Researcher: The target is a DUF4907 domain-containing protein from Chitinophaga, possibly just one domain of it: MRKLCLSAAVVLILLACRRQSILRLTTEQTQHGWAYRITKKGEPLIYQENIPAIPGFHPFRSREDAQRTGQLVLSKLENRKWPSLSIREVDSLQLTR

The starting design is an 84-residue minibinder: SRAEAFLKFLERTDDLFEAQDEHNRLNLELNKKIMKAVKEAIGKLSDKELYEKILEIVEEHMKKNGIKEIPYFFIDQAKHALLQ

Predicted starting complex, target first:
């Protein structure tokens, strides 16, 4: 009986982790630079070609810039925060402009 | 249609978040306003007309709630869905 109680707790923890890990981040090349894409259970959720929070046309200049930006957005989603980035958050990523 | 695809995106977004803080509450509120507008526009507005309506909804939401930072999330996703 002790092993069954521990196994149930582990299963519940794994189900919670599985729910969060169903978000996937990828990067892809675009006509003007790079983009990141986040899907949930394979369904489109977010697509972003430009440095967020900055007015004008500012495509990501490298895969690495798109990846770092997408990773911050993914972290927000995993913490159930709205996936918008402030100018201060964007500045912290040290993106090529 | 592109409007129907965008509506599905908004529905997925609505399901993902809870009103746990003011920022989430305001963005969920805006998401629901845009969902209503998209549902009403299907079969009535072109994709460009719908995009322009969404910009108006965003502006009104910002004014009503004292929001100073443009919610680029909605504008960028709408542009991708409706104007591609």
């Amino acid at each position: 009986m002790r092993k069954l109680c521990l196994s149930a707790a582990v299963v519940l923890i794994l189900l919670a982790c599985r729910r969060q890990s169903i978000l996937r981040l990828t990067t892809e090349q675009t006509q003007h630079g790079w983009a990141y894409r986040i899907t949930k259970k394979g369904e489109p959720l977010i697509y972003q070609e430009n440095i967020p929070a900055i007015p004008g046309f500012h495509p990501f200049r490298s895969r690495e810039d798109a990846q770092r930006t997408g990773q911050l957005v993914l972290s927000k989603l995993e913490n159930r925060k709205w996936p918008s980035l402030s100018i201060r958050e964007v500045d912290s990523l040290q993106l090529t402009r | 249609s592109r409007a129907e695809a965008f509506l599905k995106f908004l529905e997925r977004t609505d399901d993902l978040f809870e009103a746990q803080d003011e920022h989430n509450r305001l963005n969920l509120e805006l998401n629901k306003k845009i969902m209503k507008a998209v549902k009403e526009a299907i079969g009535k507005l072109s994709d460009k007309e719908l995009y322009e309506k969404i910009l108006e909804i965003v502006e009104e939401h910002m004014k009503k709630n004292g929001i100073k930072e443009i919610p680029y999330f909605f504008i960028d996703q709408a542009k991708h869905a409706l104007l591609q």

How does it sit?

Modeller: Every structure and binding outcome here comes from prediction, not measurement. The binder surrounds target W82 with T13 from helix 1, F17 from the following loop, N27, L28 and N31 from helix 2, and F73 and F74 from helix 4. Helices 1 and 4 also lie against the target strand running from P44 to Q48.

Researcher: Does Q20->I give this binder better affinity than the starting design has?

Modeller: No, far poorer predicted affinity. Binder Q20, in the loop, only grazes target R80, yet with isoleucine the binder cannot be placed reliably. That faint contact doesn't explain so large a loss.

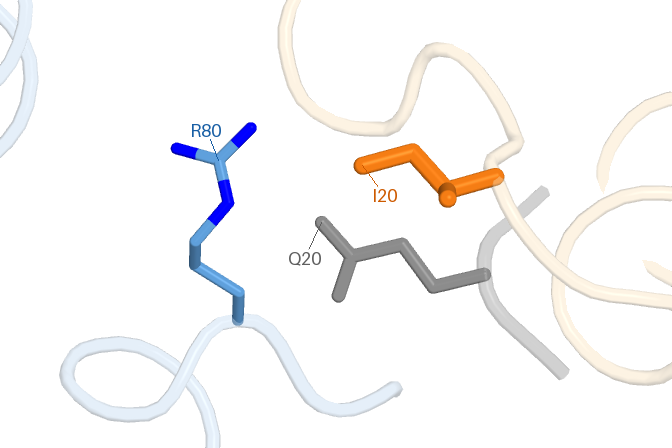
Q20->I beside target R80, with the old side chain gray, the new one orange and target residues blue. Each close-up shows one of several predicted models, with close polar atoms joined by dashes; the text follows the consensus of the predictions, so the two can differ.

Researcher: Could N31->L cost the binder some of its grip?

Modeller: Yes, the predicted grip loosens. Binder N31 rests against target W82, and the leucine variant has no dependable pose. The small polar amide may suit this spot better than a hydrophobic group.

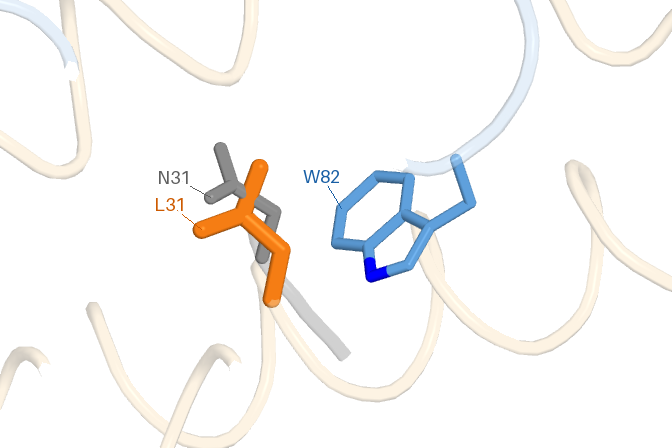
N31->L beside target W82.

Researcher: How does binding shift, if at all, with N27->M?

Modeller: It hardly shifts in the prediction, so the mutation isn't kept. Asparagine and methionine both lie against target W82, suggesting room for a flexible side chain.

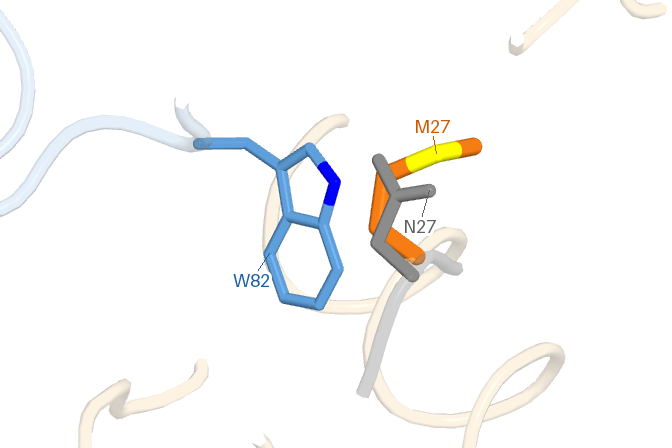
N27->M beside target W82.

Researcher: Is F17->V enhancing, neutral or detrimental?

Modeller: Strongly enhancing, as modelled, and this becomes the parent sequence. Phenylalanine touches target L77 and R80 through P83, while valine keeps only K81 and W82. However, binder T13 now reaches target P83, binder L16 reaches target L77, and binder E18 forms a backbone-to-backbone hydrogen bond with target R80, although binder N24 loses its bond to that residue. The smaller side chain probably lets its neighbours settle closer.

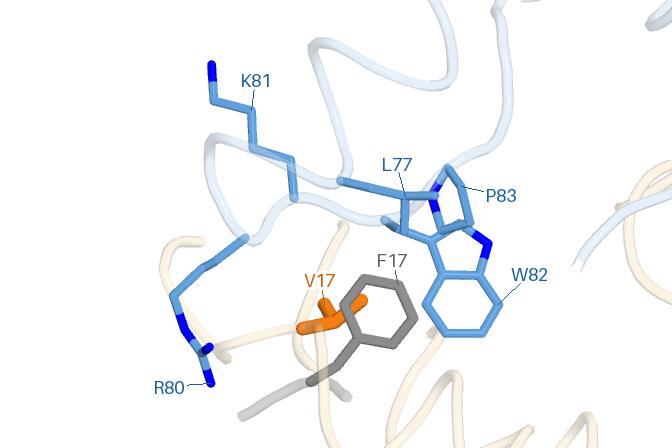
F17->V among target L77, R80, K81, W82 and P83.

Researcher: True or false: E18->K/N27->Q would boost affinity.

Modeller: False; computed affinity falls steeply and the pose changes. Binder E18 loses its salt bridge and backbone bond to target R80, and position 27 leaves target W82. Lysine plausibly repels the arginine, but neither mutation is tested alone.

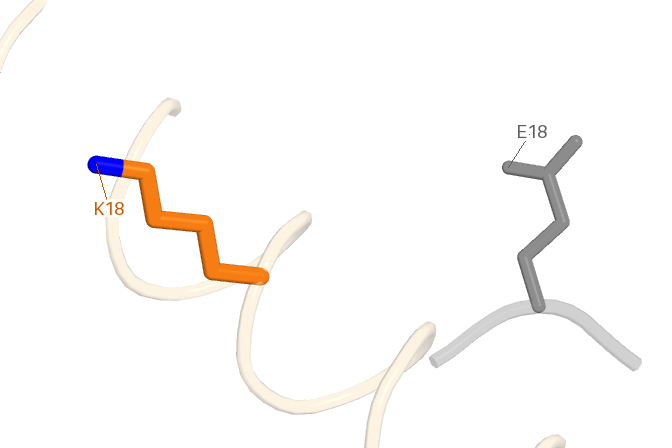
E18->K, with the old binder laid onto the new pose and no target residue near enough to draw.

Researcher: Is binding impaired by N27->W?

Modeller: Yes, it's predicted to be impaired. Tryptophan still meets target W82, so the contacts give no clear cause. Its rigid bulk may fit less easily than asparagine or methionine.

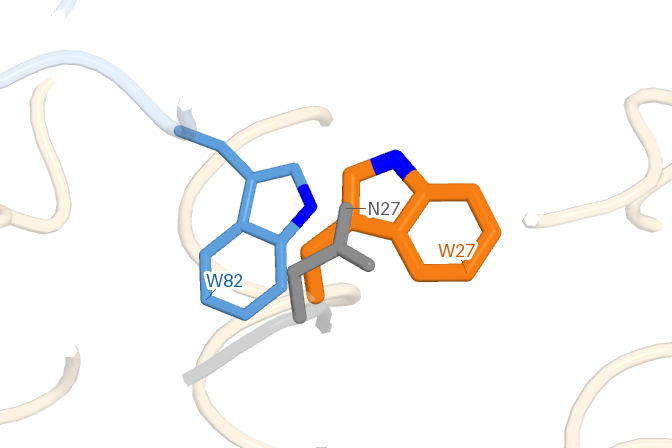
N27->W beside target W82.

Researcher: Does H23->L/D76->G give better affinity than the parent sequence has?

Modeller: No, much poorer modelled affinity. Binder H23 gives up light contact with target W82 and S84, binder D76 loses its hydrogen bond to target Q48, and binder L16 leaves target L77. Glycine may also weaken helix 4, though the two mutations' effects can't be separated.

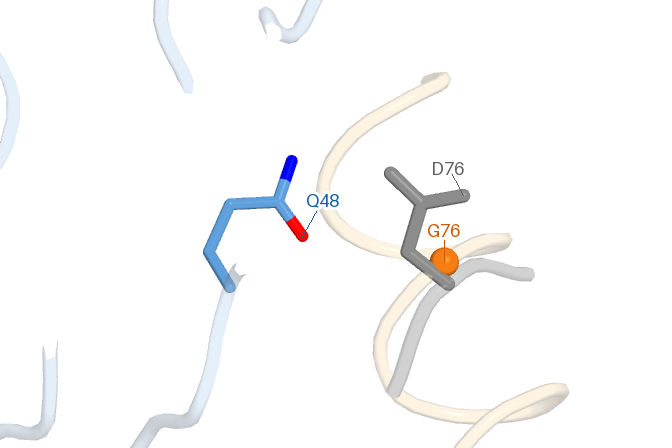
D76->G beside target Q48.

Researcher: Could N31->F/Q77->W cost some grip?

Modeller: Yes, the computed grip loosens greatly. Position 31 stays against target W82. Binder Q77 touches target I46 and hydrogen-bonds to Q48 and the Y47 backbone, whereas tryptophan merely brushes target L45. Binder D76 also loses its bond to target Q48, and binder R12 its salt bridge to target E43. Disruption along this strand probably contributes.

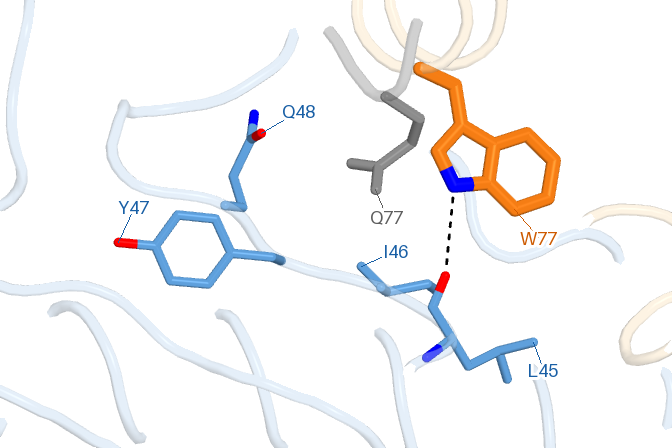
Q77->W beside target L45, I46, Y47 and Q48.

Researcher: Which way, if any, does binding move with N27->Y/N31->Y?

Modeller: Sharply downward, by prediction. Both tyrosines touch target W82, and the one at 27 adds target S84, but binder T13 loses target P83. Two large rings may crowd the site.

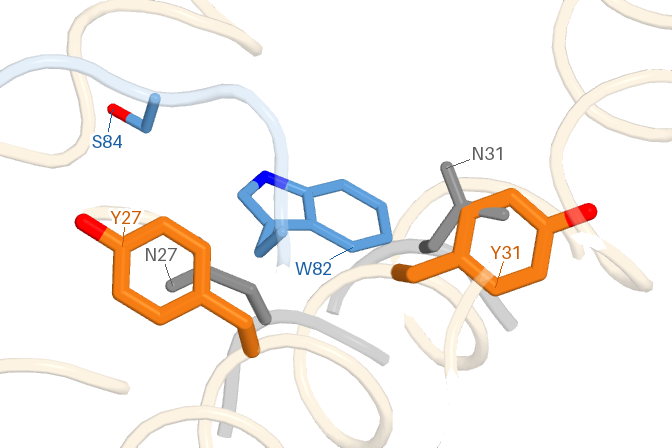
N27->Y/N31->Y beside target W82 and S84.

Researcher: How would you classify L28->G: enhancing, neutral or detrimental?

Modeller: Detrimental to predicted affinity. Leucine sits against target W82, which glycine scarcely reaches. Despite new contacts elsewhere, the variant likely suffers from lost hydrophobic cover and a more flexible helix 2.

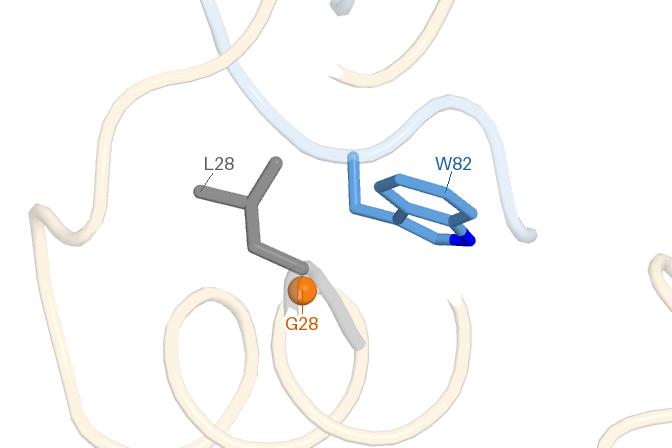
L28->G beside target W82.

Researcher: True or false: V17->W would raise affinity.

Modeller: False; expected affinity drops a long way. Valine nestles against target K81 and W82, while tryptophan yields no trustworthy pose. As with phenylalanine, a large ring seems too much for this loop position.

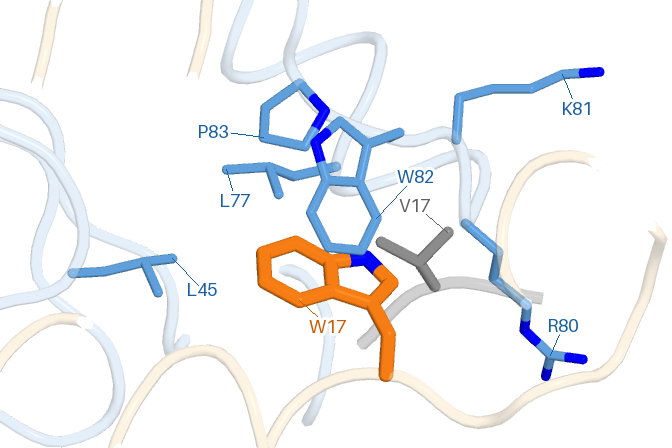
V17->W among target L45, L77, R80, K81, W82 and P83.

Researcher: Does D15->S impair binding?

Modeller: Not at all; predicted binding is enhanced, and S15 joins V17 in the parent sequence. This helix 1 position keeps its backbone hydrogen bond to target R80, and serine adds a bond to target K40. That may account for the gain, even though binder Q77 slips off target I46.

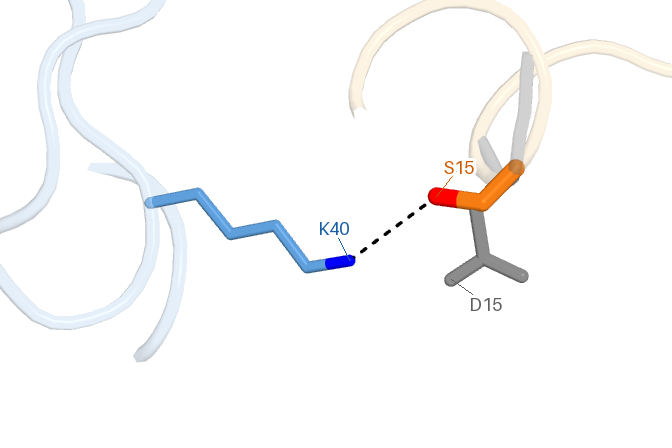
D15->S beside target K40.

Researcher: Does R12->Y/H23->Y improve on the parent sequence's affinity?

Modeller: No, computed affinity is poorer. The tyrosines lie against target L45 and W82 respectively, but binder R12's salt bridge to target E43 and hydrogen bond to the target P44 backbone are gone. The new packing apparently doesn't repay those polar links.

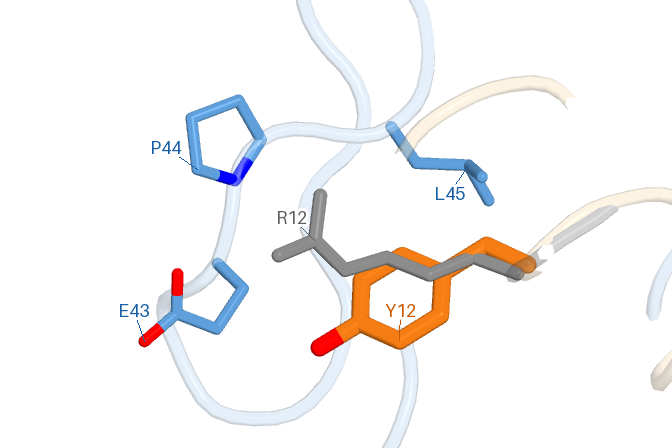
R12->Y beside target E43, P44 and L45.

Researcher: Could N24->D/Y72->M weaken the grip?

Modeller: No, the modelled grip tightens greatly, and both mutations enter the parent sequence. Binder D24 keeps the hydrogen bond to the target W82 backbone and adds a salt bridge to target K81, as does binder D21. Methionine covers target A53 and P55 just as tyrosine does. Binder R12 and Q20 gain bonds to the backbone of target K40 and R80 respectively, while binder S15 loses its bond to target K40. Charge pairing is a plausible cause, but neither mutation is isolated.

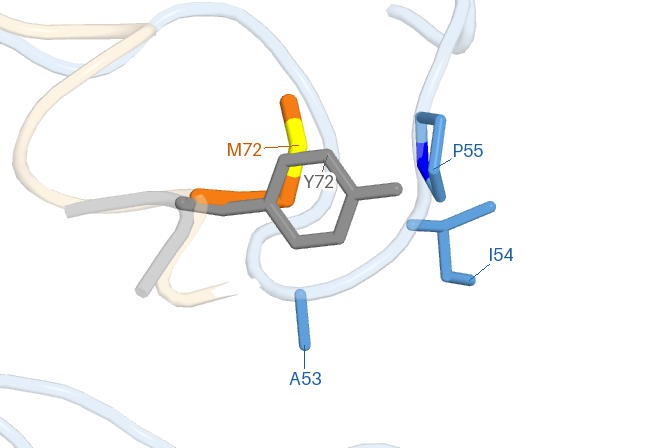
Y72->M beside target A53, I54 and P55.

Researcher: How does binding shift, if at all, with Q20->D/E69->V?

Modeller: Far downward in the prediction. In the parent sequence, binder Q20 hydrogen-bonds to the backbone of target N79 and R80; the shorter aspartate only skims target K81. Binder E69, in another loop, touches target S86 and I87 and bonds to the latter's backbone, and valine keeps none of this. Either loss could matter.

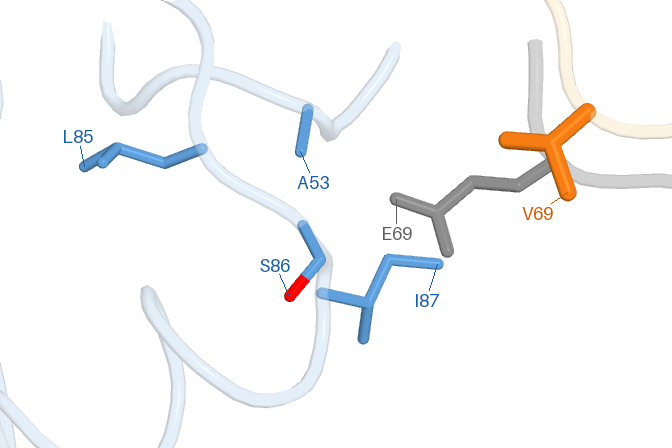
E69->V near target A53, L85, S86 and I87.

Researcher: Is L16->Q/Q20->E enhancing, neutral or detrimental?

Modeller: Detrimental, as computed. Binder L16 trades packing against target K40, L45 and L77 for hydrogen bonds to K40 and the L77 backbone. Glutamate at binder position 20 holds no lasting contact, perhaps because it lacks glutamine's hydrogen-bond donor.

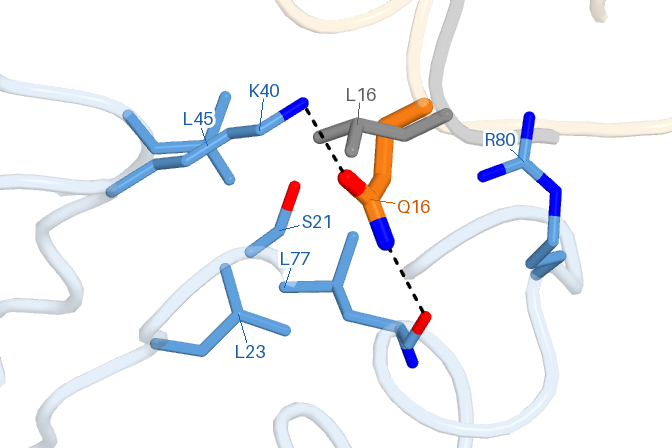
L16->Q among target residues including K40, L45, L77 and R80.

Researcher: True or false: Q20->M/I70->L would boost affinity.

Modeller: False; predicted affinity goes down. Methionine leans on target K81 but loses the bonds to the target N79 and R80 backbone. Binder position 70 just grazes target P55 either way, so the missing bonds are the likelier cause, though unproven.

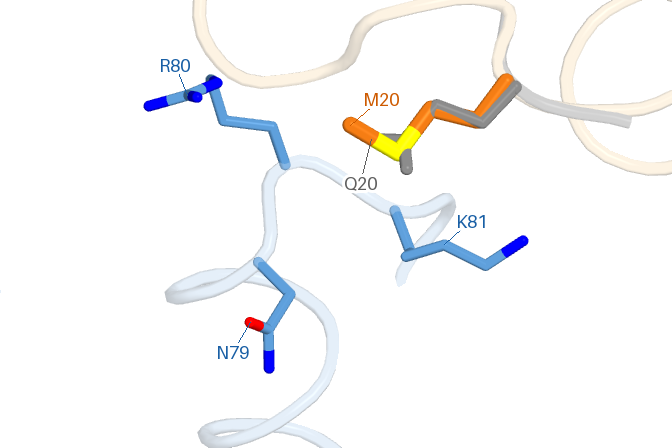
Q20->M beside target N79, R80 and K81.

Researcher: Is binding impaired by V17->Y/Q20->Y?

Modeller: Yes, severely, according to the prediction. Binder Y17 adds contact with target P83, but binder T13 loses it, position 20 loses its hydrogen bonds, and binder R12 loses contacts with target K40 and E43. This fits crowding at 17, with position 20 possibly sharing the blame.

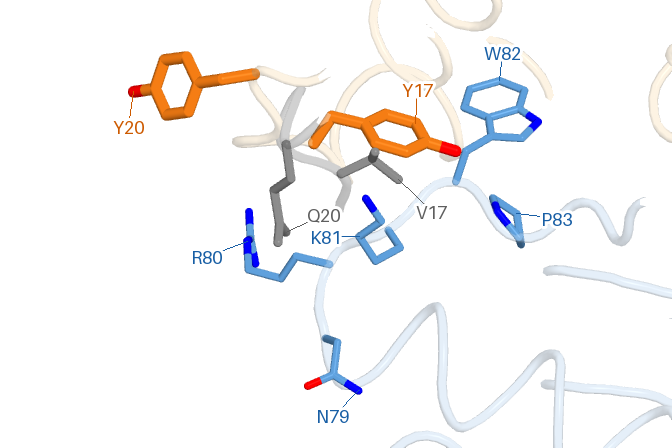
V17->Y/Q20->Y beside target N79, R80, K81, W82 and P83.

Researcher: Which design ranks best overall?

Modeller: The one carrying D15->S/F17->V/N24->D/Y72->M, which has a confidently modelled interface and is predicted to bind far better than the start: SRAEAFLKFLERTDSLVEAQDEHDRLNLELNKKIMKAVKEAIGKLSDKELYEKILEIVEEHMKKNGIKEIPMFFIDQAKHALLQ

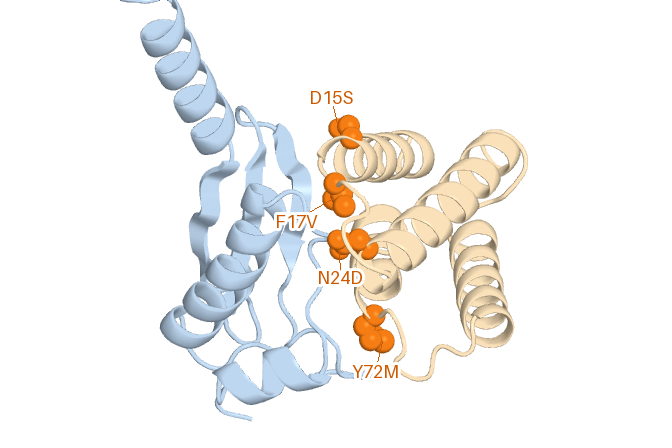
The whole final complex, with the target pale blue, the binder pale orange and side chains that differ from the start as orange spheres.

Researcher: What does this target want from a binder?

Modeller: The predictions favor enclosing target W82 without crowding it, using binder T13, L28, F73 and F74, a compact valine at 17, asparagine at 31, and asparagine or methionine at 27. Target R80 and K81 suit acidic partners at binder 18, 21 and 24, with glutamine at 20 bonding to that target loop's backbone.

Along the target strands, they favor the polar links of binder R12, D76 and Q77, hydrophobic leucine at 16, and serine over aspartate at 15. Binder M72 covers target A53 and P55, and binder E69 holds target I87, though these and several other preferences rest on paired mutations.

They disfavor large aromatics at binder 17, 27 and 31, glycine at 28, and replacing Q20. Variants that trade salt bridges or hydrogen bonds to the target backbone for extra bulk also rank lower.